User: An arginine on one of the target's loops stands out, set between a helix bearing acidic side chains and a glycine-rich turn. The target is a MarR-type helix-turn-helix protein, and the binder is an antibody Fv.

The target sequence is: MTEDPVDRIVLQWRRERPDLDPSPMGIFGRIYRIARLMGDRMEEVHGAHGLGRGEFDVLATLRRAGEPYTLSPKAITATLMLTSGGMTGRLDRLERAALIVRAPDPDDRRALRVSLTAQGLQVIDEAVAAGLGPQHEALAALPEEDRERLGALLRTLLGELE

The starting Fv is: VH: EVQLVESGGGLVQPGGSLRLSCAASGFILKYDKMTWVRQAPGKGLEWVSYINLSGRLTYYADSVKGRFTISRDNSKNTLYLQMNSLRAEDTAVYYCARDEEFFNVFWLDVWGQGTLVTVSS VL: DIQMTQSPSSLSASVGDRVTITCQASQDIDTELNWYQQKPGKAPKLLIYDASKLHTGVPSRFSGSGSGTDFTFTISSLQPEDIATYYCQQYDDELYTFGQGTKVEIK

In silico complex, binder last:
């Protein structure tokens, strides 16, 4: 009852290769599973607000930039949490949905700037707020002190891998 | 061994209904997104529907929207496709597939062998 | 929807020939494209994911390349067991689409 699927994997490796220390598999195995499960919940929230794959991240990036919520496509790409996907295709879909507009960059007429519309601002503000609900719910099993410690530990690991 | 087995296909008249099942073994279905893909005789592959882990997020091809419903029962490790208002153009082999994911890369790595649905008068 | 156009729709080649199949997307999909093989009477099988990465256990004579809108699938030396229909498939959005397929036959 207290054993999870990652515990079973680690136990199998301890039996089959007692010469190895599989404890890192416990840590990274759970990180991967949590990321997949939370990603699915976030996809549900984004879908409920009309946002498809990768579209939330584009709008969120524009929103975080502050007024006038405007960036070049290059600047958007540089700050996304995701590393793949067709940026032009995502911008096309978002513009078709009237959530962004594209206009010539005043400093380089061959380049574009991407801005949130009023509707885009409303959609992203609602989606961000809605997305925090499942995240708070998932963390509810952890006392506040443990949430802070987990965040600090993950920051340390991320810094080592970068 | 990871397997998907479809069942529930058969002959049905236009306007009829069928419910397809896809039984998963060798993995726990609740941790995987799932997809239905169909193939009309002598034709190419056509994506039909998608369902997320919980079953609350679903997408459908325009050709089946409003007529087909994808669902899952994670306690029974089973995926379903309810097909209503069937038309002759729905005649196809129906495959279920596991929609595998790794950091925003997606692919259909496990396919069933398919179940034939024939819609004919 | 993102439309995927494969070319050619069919081809015949001799054992040992280099075979090339192309796939064109209606919009930029970066590298978010897979290639599947389907032998007669069988379910499709993944060969290549993310435009160019070989799925586990797939022979090295299969390869893929491209990004953006134009993609290429290659069999470097056609074998008798490669008789199949090949499909590209995009995953840039949730509404997956397949190319219409390319049927490969031996002369």
């Amino acid at each position: 009852m207290t054993e999870d699927p990652v515990d079973r994997i680690v136990l199998q490796w301890r039996r089959e290769r007692p010469d190895l220390d599989p404890s890192p598999m416990g840590i990274f195995g759970r990180i991967y599973r949590i990321a997949r499960l939370m990603g699915d919940r976030m996809e549900e929230v984004h879908g409920a607000h009309g946002l498809g794959r990768g579209e939330f991240d584009v709008l969120a990036t524009l929103r975080r930039a502050g007024e006038p919520y405007t960036l070049s496509p290059k600047a958007i790409t540089a700050t996304l949490m995701l590393t793949s996907g067709g940026m032009t295709g995502r911008l096309d879909r978002l513009e078709r949905a009237a959530l962004i507009v594209r206009a010539p960059d005043p400093d380089d007429r061959r380049a574009l700037r991407v801005s949130l519309t009023a509707q885009g601002l409303q959609v992203i503000d609602e989606a961000v707020a809605a997305g925090l609900g499942p995240q708070h719910e998932a963390l509810a099993a952890l006392p506040e002190e443990d949430r802070e410690r987990l965040g600090a530990l993950l920051r340390t690991l991320l810094g080592e891998l970068e | 061994e990871v397997q998907l087995v479809e069942s529930g296909g058969g002959l049905v008249q236009p306007g009829g209904s069928l419910r397809l099942s896809c039984a998963a073994s060798g993995f726990i279905l609740k941790y995987d997104k799932m997809t239905w893909v169909r193939q009309a005789p002598g034709k190419g592959l056509e994506w039909v529907s998608y369902i997320n882990l919980s079953g609350r997020l679903t997408y459908y091809a325009d050709s089946v929207k409003g007529r087909f419903t994808i669902s899952r029962d994670n306690s029974k490790n089973t995926l379903y496709l309810q097909m209503n208002s069937l038309r002759a153009e729905d005649t196809a082999v129906y495959y279920c597939a596991r929609d595998e994911e790794f950091f925003n890369v997606f692919w259909l790595d496990v396919w069933g062998q398919g179940t034939l649905v024939t819609v004919s008068s | 929807d993102i439309q995927m156009t494969q070319s050619p729709s069919s081809l015949s080649a001799s054992v040992g020939d280099r075979v090339t199949i192309t796939c064109q997307a209606s919009q930029d999909i970066d590298t978010e494209l897979n290639w599947y093989q389907q032998k007669p009477g069988k379910a499709p099988k993944l060969l290549i994911y993310d435009a160019s990465k070989l799925h586990t256990g797939v022979p090295s004579r299969f390869s893929g390349s491209g990004s953006g809108t134009d993609f290429t699938f290659t069999i470097s030396s056609l074998q008798p067991e490669d008789i199949a229909t090949y499909y590209c498939q995009q995953y840039d959005d949730e509404l997956y689409t397949f190319g219409q397929g390319t049927k490969v036959e031996i002369k």

How do they meet?

Reply: All structures and changes in binding here are computed predictions, with no measurement to confirm them. Numbering is sequential along each chain.

That arginine, target R53, meets heavy F106 and light Y91 and E94. The heavy chain also covers the helix carrying target R36, D40, E43 and E44, while the light chain reaches target G85, G86, R90 and R93. Each design is compared with the parent, the best so far.

User: What does heavy K33D+L53S do?

Reply: It underperforms in silico by a wide margin, with no reliable pose. In the parent, heavy K33 forms a salt bridge with target E43, and heavy L53 rests against target D40. Aspartate would probably be repelled by this acidic patch, and serine offers less packing surface.

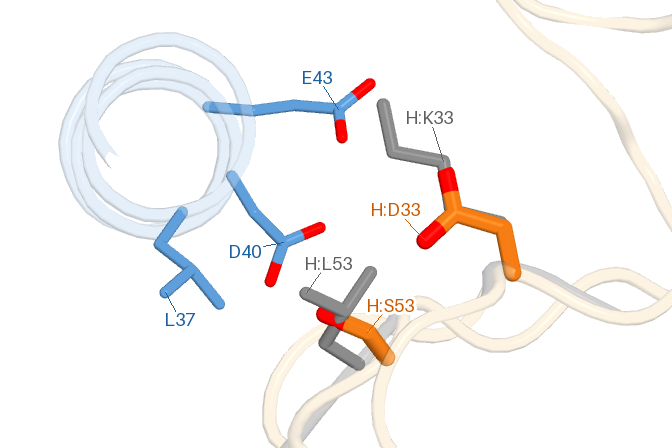
Heavy K33D+L53S is overlaid on the parent's pose near target L37, D40 and E43, with old side chains gray, new ones orange and target residues blue. Here and below, any dashes link polar atoms that lie close in one sampled model; the text follows the consensus of the predictions, so the two can differ.

User: And heavy K33R with light D93V+E94Y?

Reply: This is computed to be unfavorable, again without a trustworthy pose. Arginine keeps the charge of heavy K33 but changes its shape, while tyrosine adds bulk where light E94 fits against target G52 and R53. Either could disturb the fit, though the cause is unresolved.

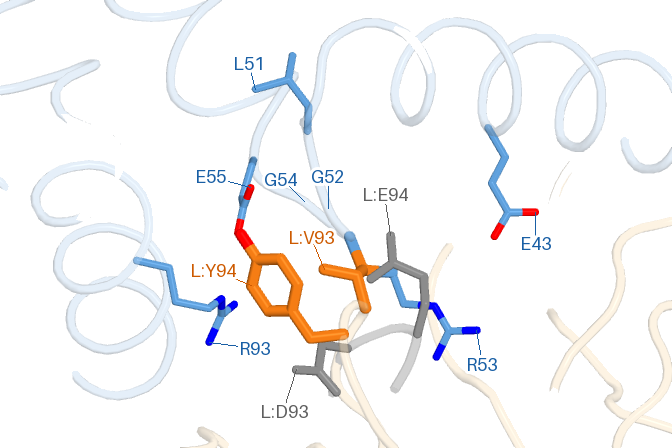
Light D93V+E94Y is shown near target E43, G52, R53 and R93.

User: What about heavy S54R with light D30G+D92E?

Reply: This design outperforms in silico and becomes the parent. In CDR-H2, heavy R54 turns a hydrogen bond with target E44 into a salt bridge and packs against target R41, despite their like charges. Light E92 keeps the salt bridges to target R90 and R93. Light G30 gives up packing on target G85, but neighboring light T31 gains a backbone hydrogen bond to target S84, perhaps because glycine lets CDR-L1 settle closer.

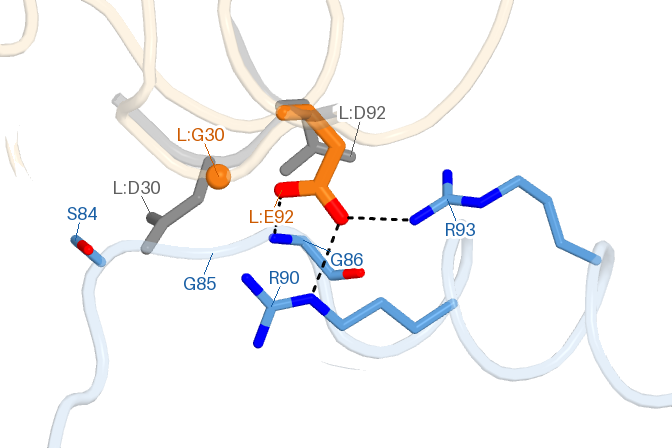
Light D30G+D92E is shown with target S84, G85, G86, R90 and R93.

User: How does heavy R54G+E101L+F106M fare?

Reply: It is computed to be strongly unfavorable, and its pose is uncertain. Glycine cannot bridge to target E44, and methionine removes the ring lying against target R53. Heavy E101 bonds to target Y32 and R36 through its backbone, so leucine's effect there is harder to judge.

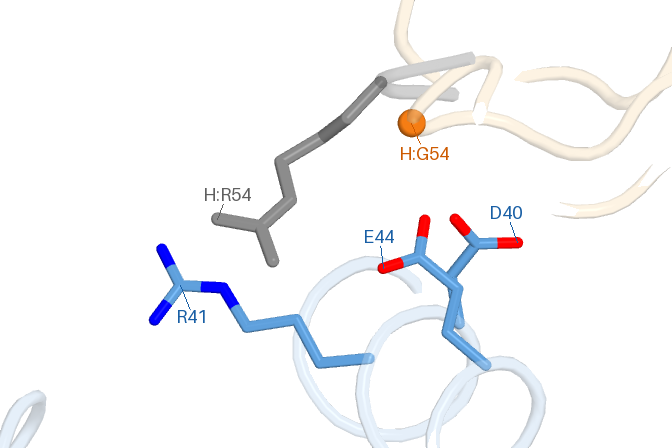
Heavy R54G is shown beside target D40, R41 and E44.

User: What happens with heavy L53G and light Y96H?

Reply: The pair underperforms in silico. Heavy G53 keeps the backbone hydrogen bond to target D40 but loses leucine's packing on L37 and D40. Light H96 drops tyrosine's hydrogen bond to target R53. Both smaller residues plausibly fall short of their partners.

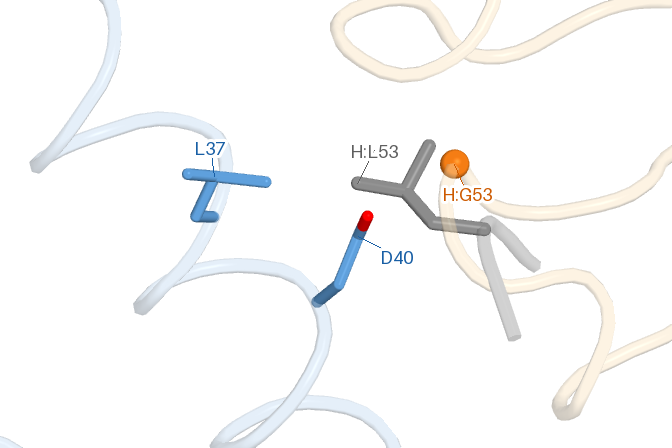
Heavy L53G is shown with target L37 and D40.

User: And heavy Y59S+F102V+F106L?

Reply: The computed effect is unfavorable. Heavy Y59 only grazes target G47, but the CDR-H3 replacements give up more: heavy V102 leaves target Y32, and heavy L106 hardly reaches target R53. Flat rings can lie against tyrosine and arginine, which may explain the cost of removing them.

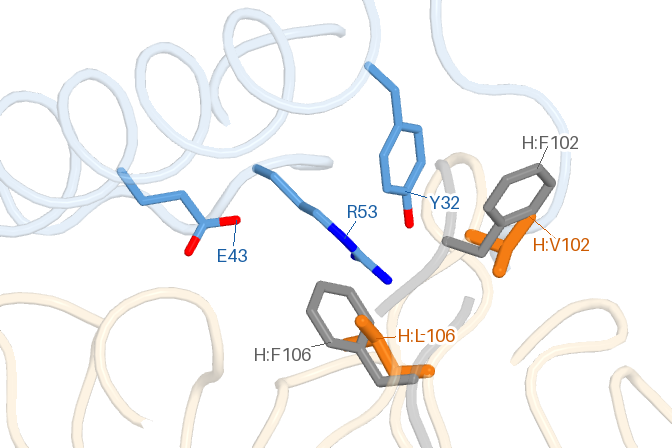
Heavy F102V+F106L is shown with target Y32, E43 and R53.

User: What comes of light D93V+E94H?

Reply: It is computed to be favorable and is carried forward as the parent. Light V93 packs against target R93, which aspartate only brushed. Light H94 loses glutamate's packing and backbone hydrogen bond at target R53, and sits loosely near target E43. Removing negative charge beside that acid may help. The same valine appears in an earlier unfavorable design, so it does not guarantee a gain.

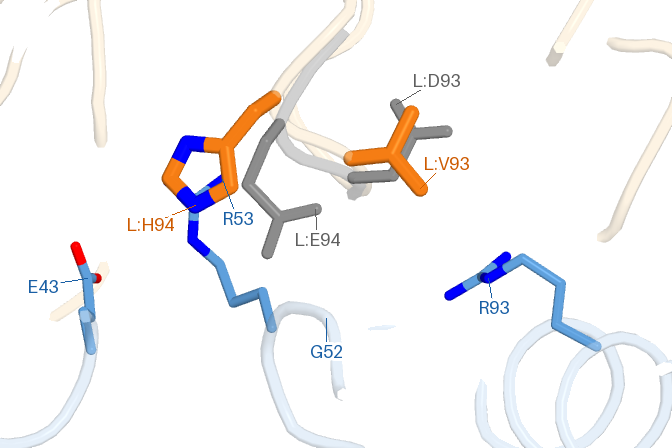
Light D93V+E94H is shown with target E43, G52, R53 and R93.

User: How about heavy R56H+F102I with light Y91I?

Reply: This underperforms the new parent in silico. The replaced positions change little: heavy H56 still lies against target E44, heavy I102 still skims target Y32, and light I91 keeps the backbone bond to target R53. The loss may be indirect, since light E32 loses its salt bridge to target R90.

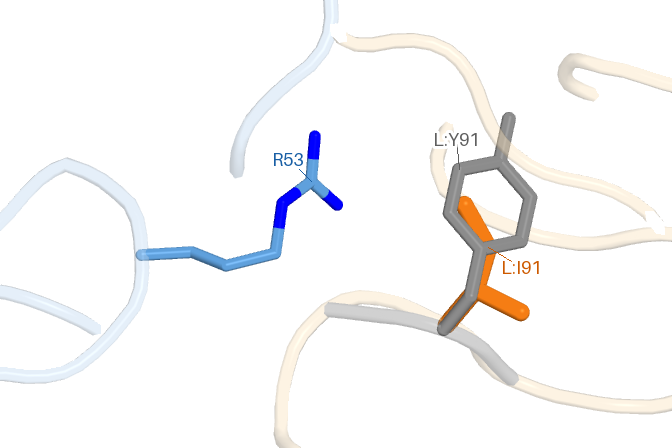
Light Y91I is shown beside target R53.

User: What does heavy Y31M+L53H give?

Reply: A large unfavorable change is computed. Heavy M31, in CDR-H1, packs against target L37 but lacks the parent's backbone hydrogen bond to R36. Heavy H53 still touches and hydrogen-bonds to target D40, though no longer through the backbone. Losing both backbone links may loosen the loops' seating on the helix.

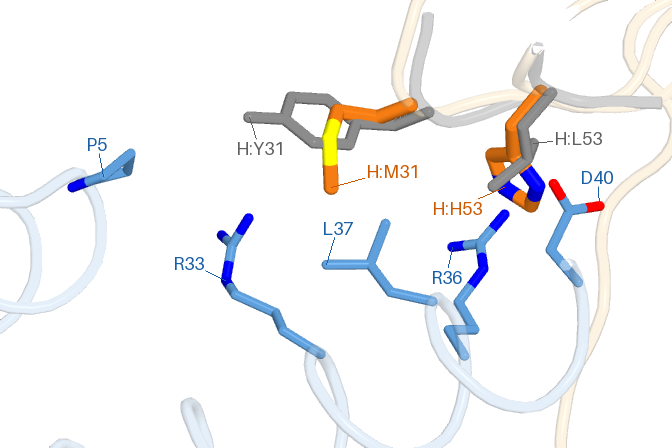
Heavy Y31M+L53H is shown with target P5, R33, R36, L37 and D40.

User: And heavy L53I+R54T+F102Y?

Reply: In silico, it underperforms. Heavy I53 preserves leucine's contacts, while heavy Y102 loses a faint touch on target Y32. Heavy T54 reduces the salt bridge with target E44 to a hydrogen bond and leaves R41. Heavy R56 takes up a bridge to E44, apparently without making up the difference.

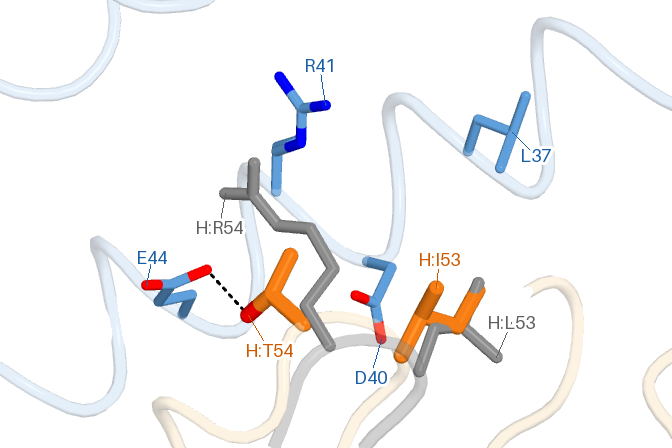
Heavy L53I+R54T is shown with target L37, D40, R41 and E44.

User: What about light D28S+Y96F?

Reply: It underperforms badly in silico. Light D28 packs against target G86 and T88 and hydrogen-bonds to the T88 backbone, whereas serine makes only glancing contact. Light T31 also loses its backbone bond to target S84. Light Y96 has no stable contact in this parent, and phenylalanine just brushes target R53, so a loosened CDR-L1 is the likelier cause.

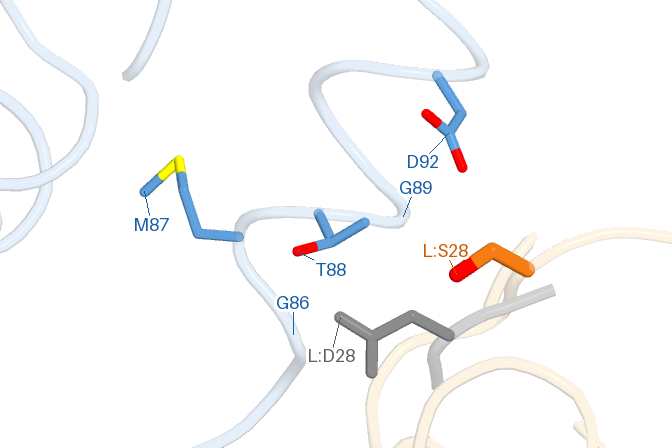
Light D28S is shown with target G86, M87, T88, G89 and D92.

User: How does heavy M34F+R54S with light G30D do?

Reply: The computed result is strongly unfavorable. Heavy S54 trades the salt bridge to target E44 for a hydrogen bond. Light D30 regains contact with target G85, but light T31 and E32 lose contacts with S84. These two reversions fit the idea that arginine and glycine help, although heavy F34, which makes no lasting target contact, could disturb the antibody's core.

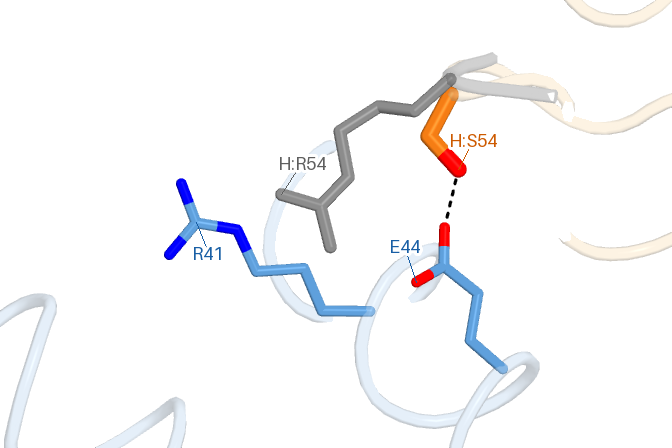
Heavy R54S is shown with target R41 and E44.

User: And heavy L53Y+Y59R?

Reply: This underperforms sharply in silico. Heavy Y53 packs against target L37 and D40 but loses the backbone bond to D40, and heavy Y31 loses its own to target R36. The bulky ring may displace both loops. Heavy R59 gives up a faint contact with target G47 and finds no partner.

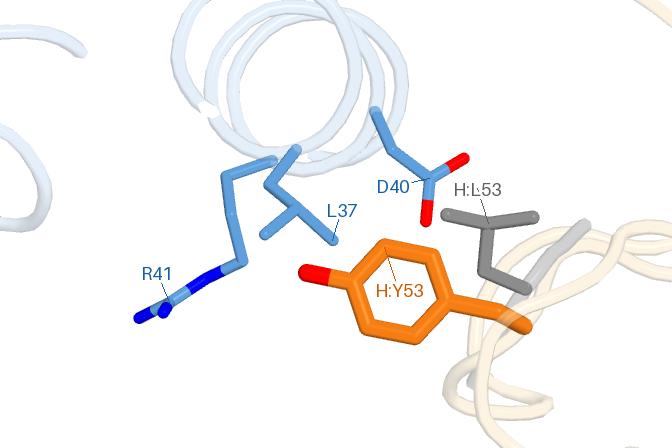
Heavy L53Y is shown with target L37, D40 and R41.

User: What follows from heavy Y50T+F102L?

Reply: It is computed to be unfavorable. Heavy T50 loses tyrosine's slight contact with target D40 and E43, yet heavy L102 packs more closely against target Y32, and heavy E100 gains a salt bridge to target R36. The contacts do not explain this result.

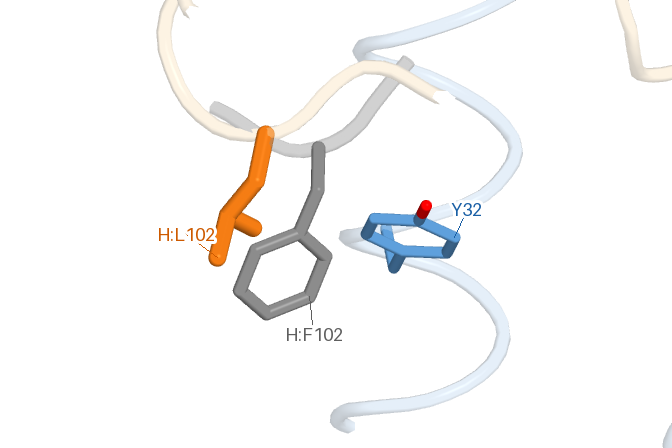
Heavy F102L is shown beside target Y32.

User: What about heavy Y31Q with light D28L+T31Y+D50N?

Reply: The combination underperforms in silico. Heavy Q31 retains the backbone bond to target R36. Light L28 touches target T88 but cannot replace aspartate's hydrogen bond, light Y31 swaps the backbone bond with target S84 for packing on T83, and light N50 drifts from S84. This turn seems to favor hydrogen bonds over added bulk.

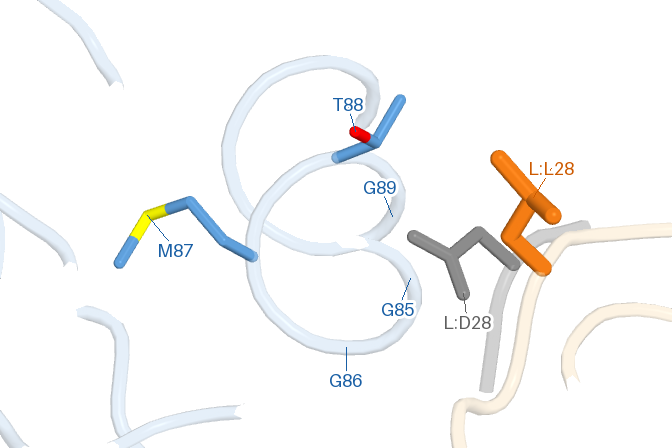
Light D28L is shown with target G85, G86, M87, T88 and G89.

User: And heavy Y31W+N104L with light V93D?

Reply: Computation finds it unfavorable. Heavy W31 adds packing on target L37, and heavy L104 on target R53 and L82. Light D93 replaces valine's packing with a salt bridge to target R93, but lies near the like-charged target E55. Light E32's bridge to target R90 and light Y91's bond to target R53 disappear, which may outweigh the additions.

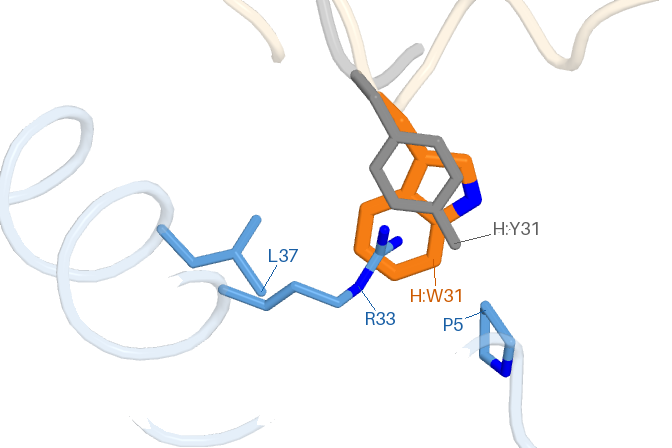
Heavy Y31W is shown with target P5, R33 and L37.

User: How does heavy Y31T+L53M+E101Q+F106Y fare?

Reply: It outperforms in silico and becomes the parent. Heavy T31 and Q101 preserve the backbone bonds to target R36 and Y32. Flexible heavy M53 keeps leucine's hold on target D40 and extends its packing to R36. Heavy Y106 keeps a ring against target R53, light Y96 now packs on and hydrogen-bonds to that arginine, and light H94 packs against target E43. Adding contacts while retaining the backbone bonds plausibly explains the gain, but no single replacement can be credited.

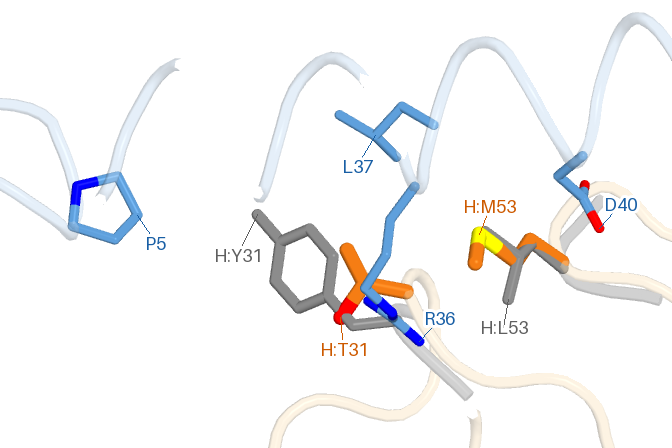
Heavy Y31T+L53M is shown with target P5, R36, L37 and D40.

User: Which design is best overall?

Reply: That one, which far outperforms the start in silico and has a confidently predicted interface. It carries heavy Y31T+L53M+S54R+E101Q+F106Y and light D30G+D92E+D93V+E94H.

Its sequence is: VH: EVQLVESGGGLVQPGGSLRLSCAASGFILKTDKMTWVRQAPGKGLEWVSYINMRGRLTYYADSVKGRFTISRDNSKNTLYLQMNSLRAEDTAVYYCARDEQFFNVYWLDVWGQGTLVTVSS VL: DIQMTQSPSSLSASVGDRVTITCQASQDIGTELNWYQQKPGKAPKLLIYDASKLHTGVPSRFSGSGSGTDFTFTISSLQPEDIATYYCQQYEVHLYTFGQGTKVEIK

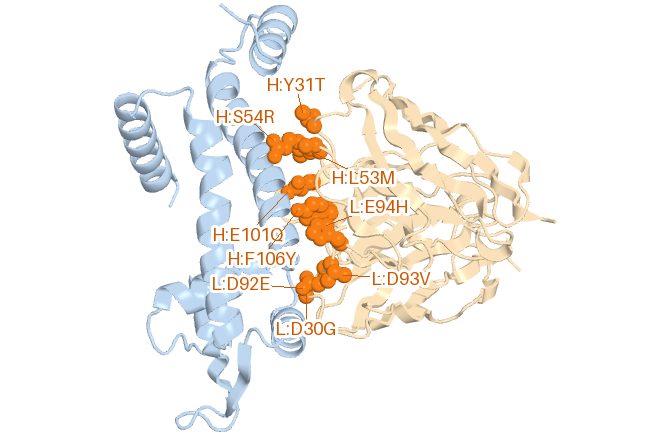
The final complex is shown with the target pale blue, the binder pale orange and side chains that differ from the start as orange spheres.

User: What does this target want from a binder?

Reply: Replacements always come in groups here, so preferences at single positions are inferences. The predictions favor positive side chains at heavy K33 and R54 facing target D40, E43 and E44, supported by hydrogen bonds from heavy Y50 and N52. They favor acids at heavy D32 against target R36, and at light E32 and E92 against target R90 and R93.

Around target R53, they favor rings at heavy Y106 and light Y91, H94 and Y96, with heavy F102 against target Y32. Heavy 53 seems to suit a flexible nonpolar residue, and light 93 a small nonpolar one. Along target S84 to T88, light D28 and T31 supply hydrogen bonds, with glycine at light 30 apparently leaving room.

They weigh against an acid at heavy 33, rings or tiny residues at heavy 53, short side chains at heavy 54, and extra packing that costs backbone hydrogen bonds to target R36, D40 or S84.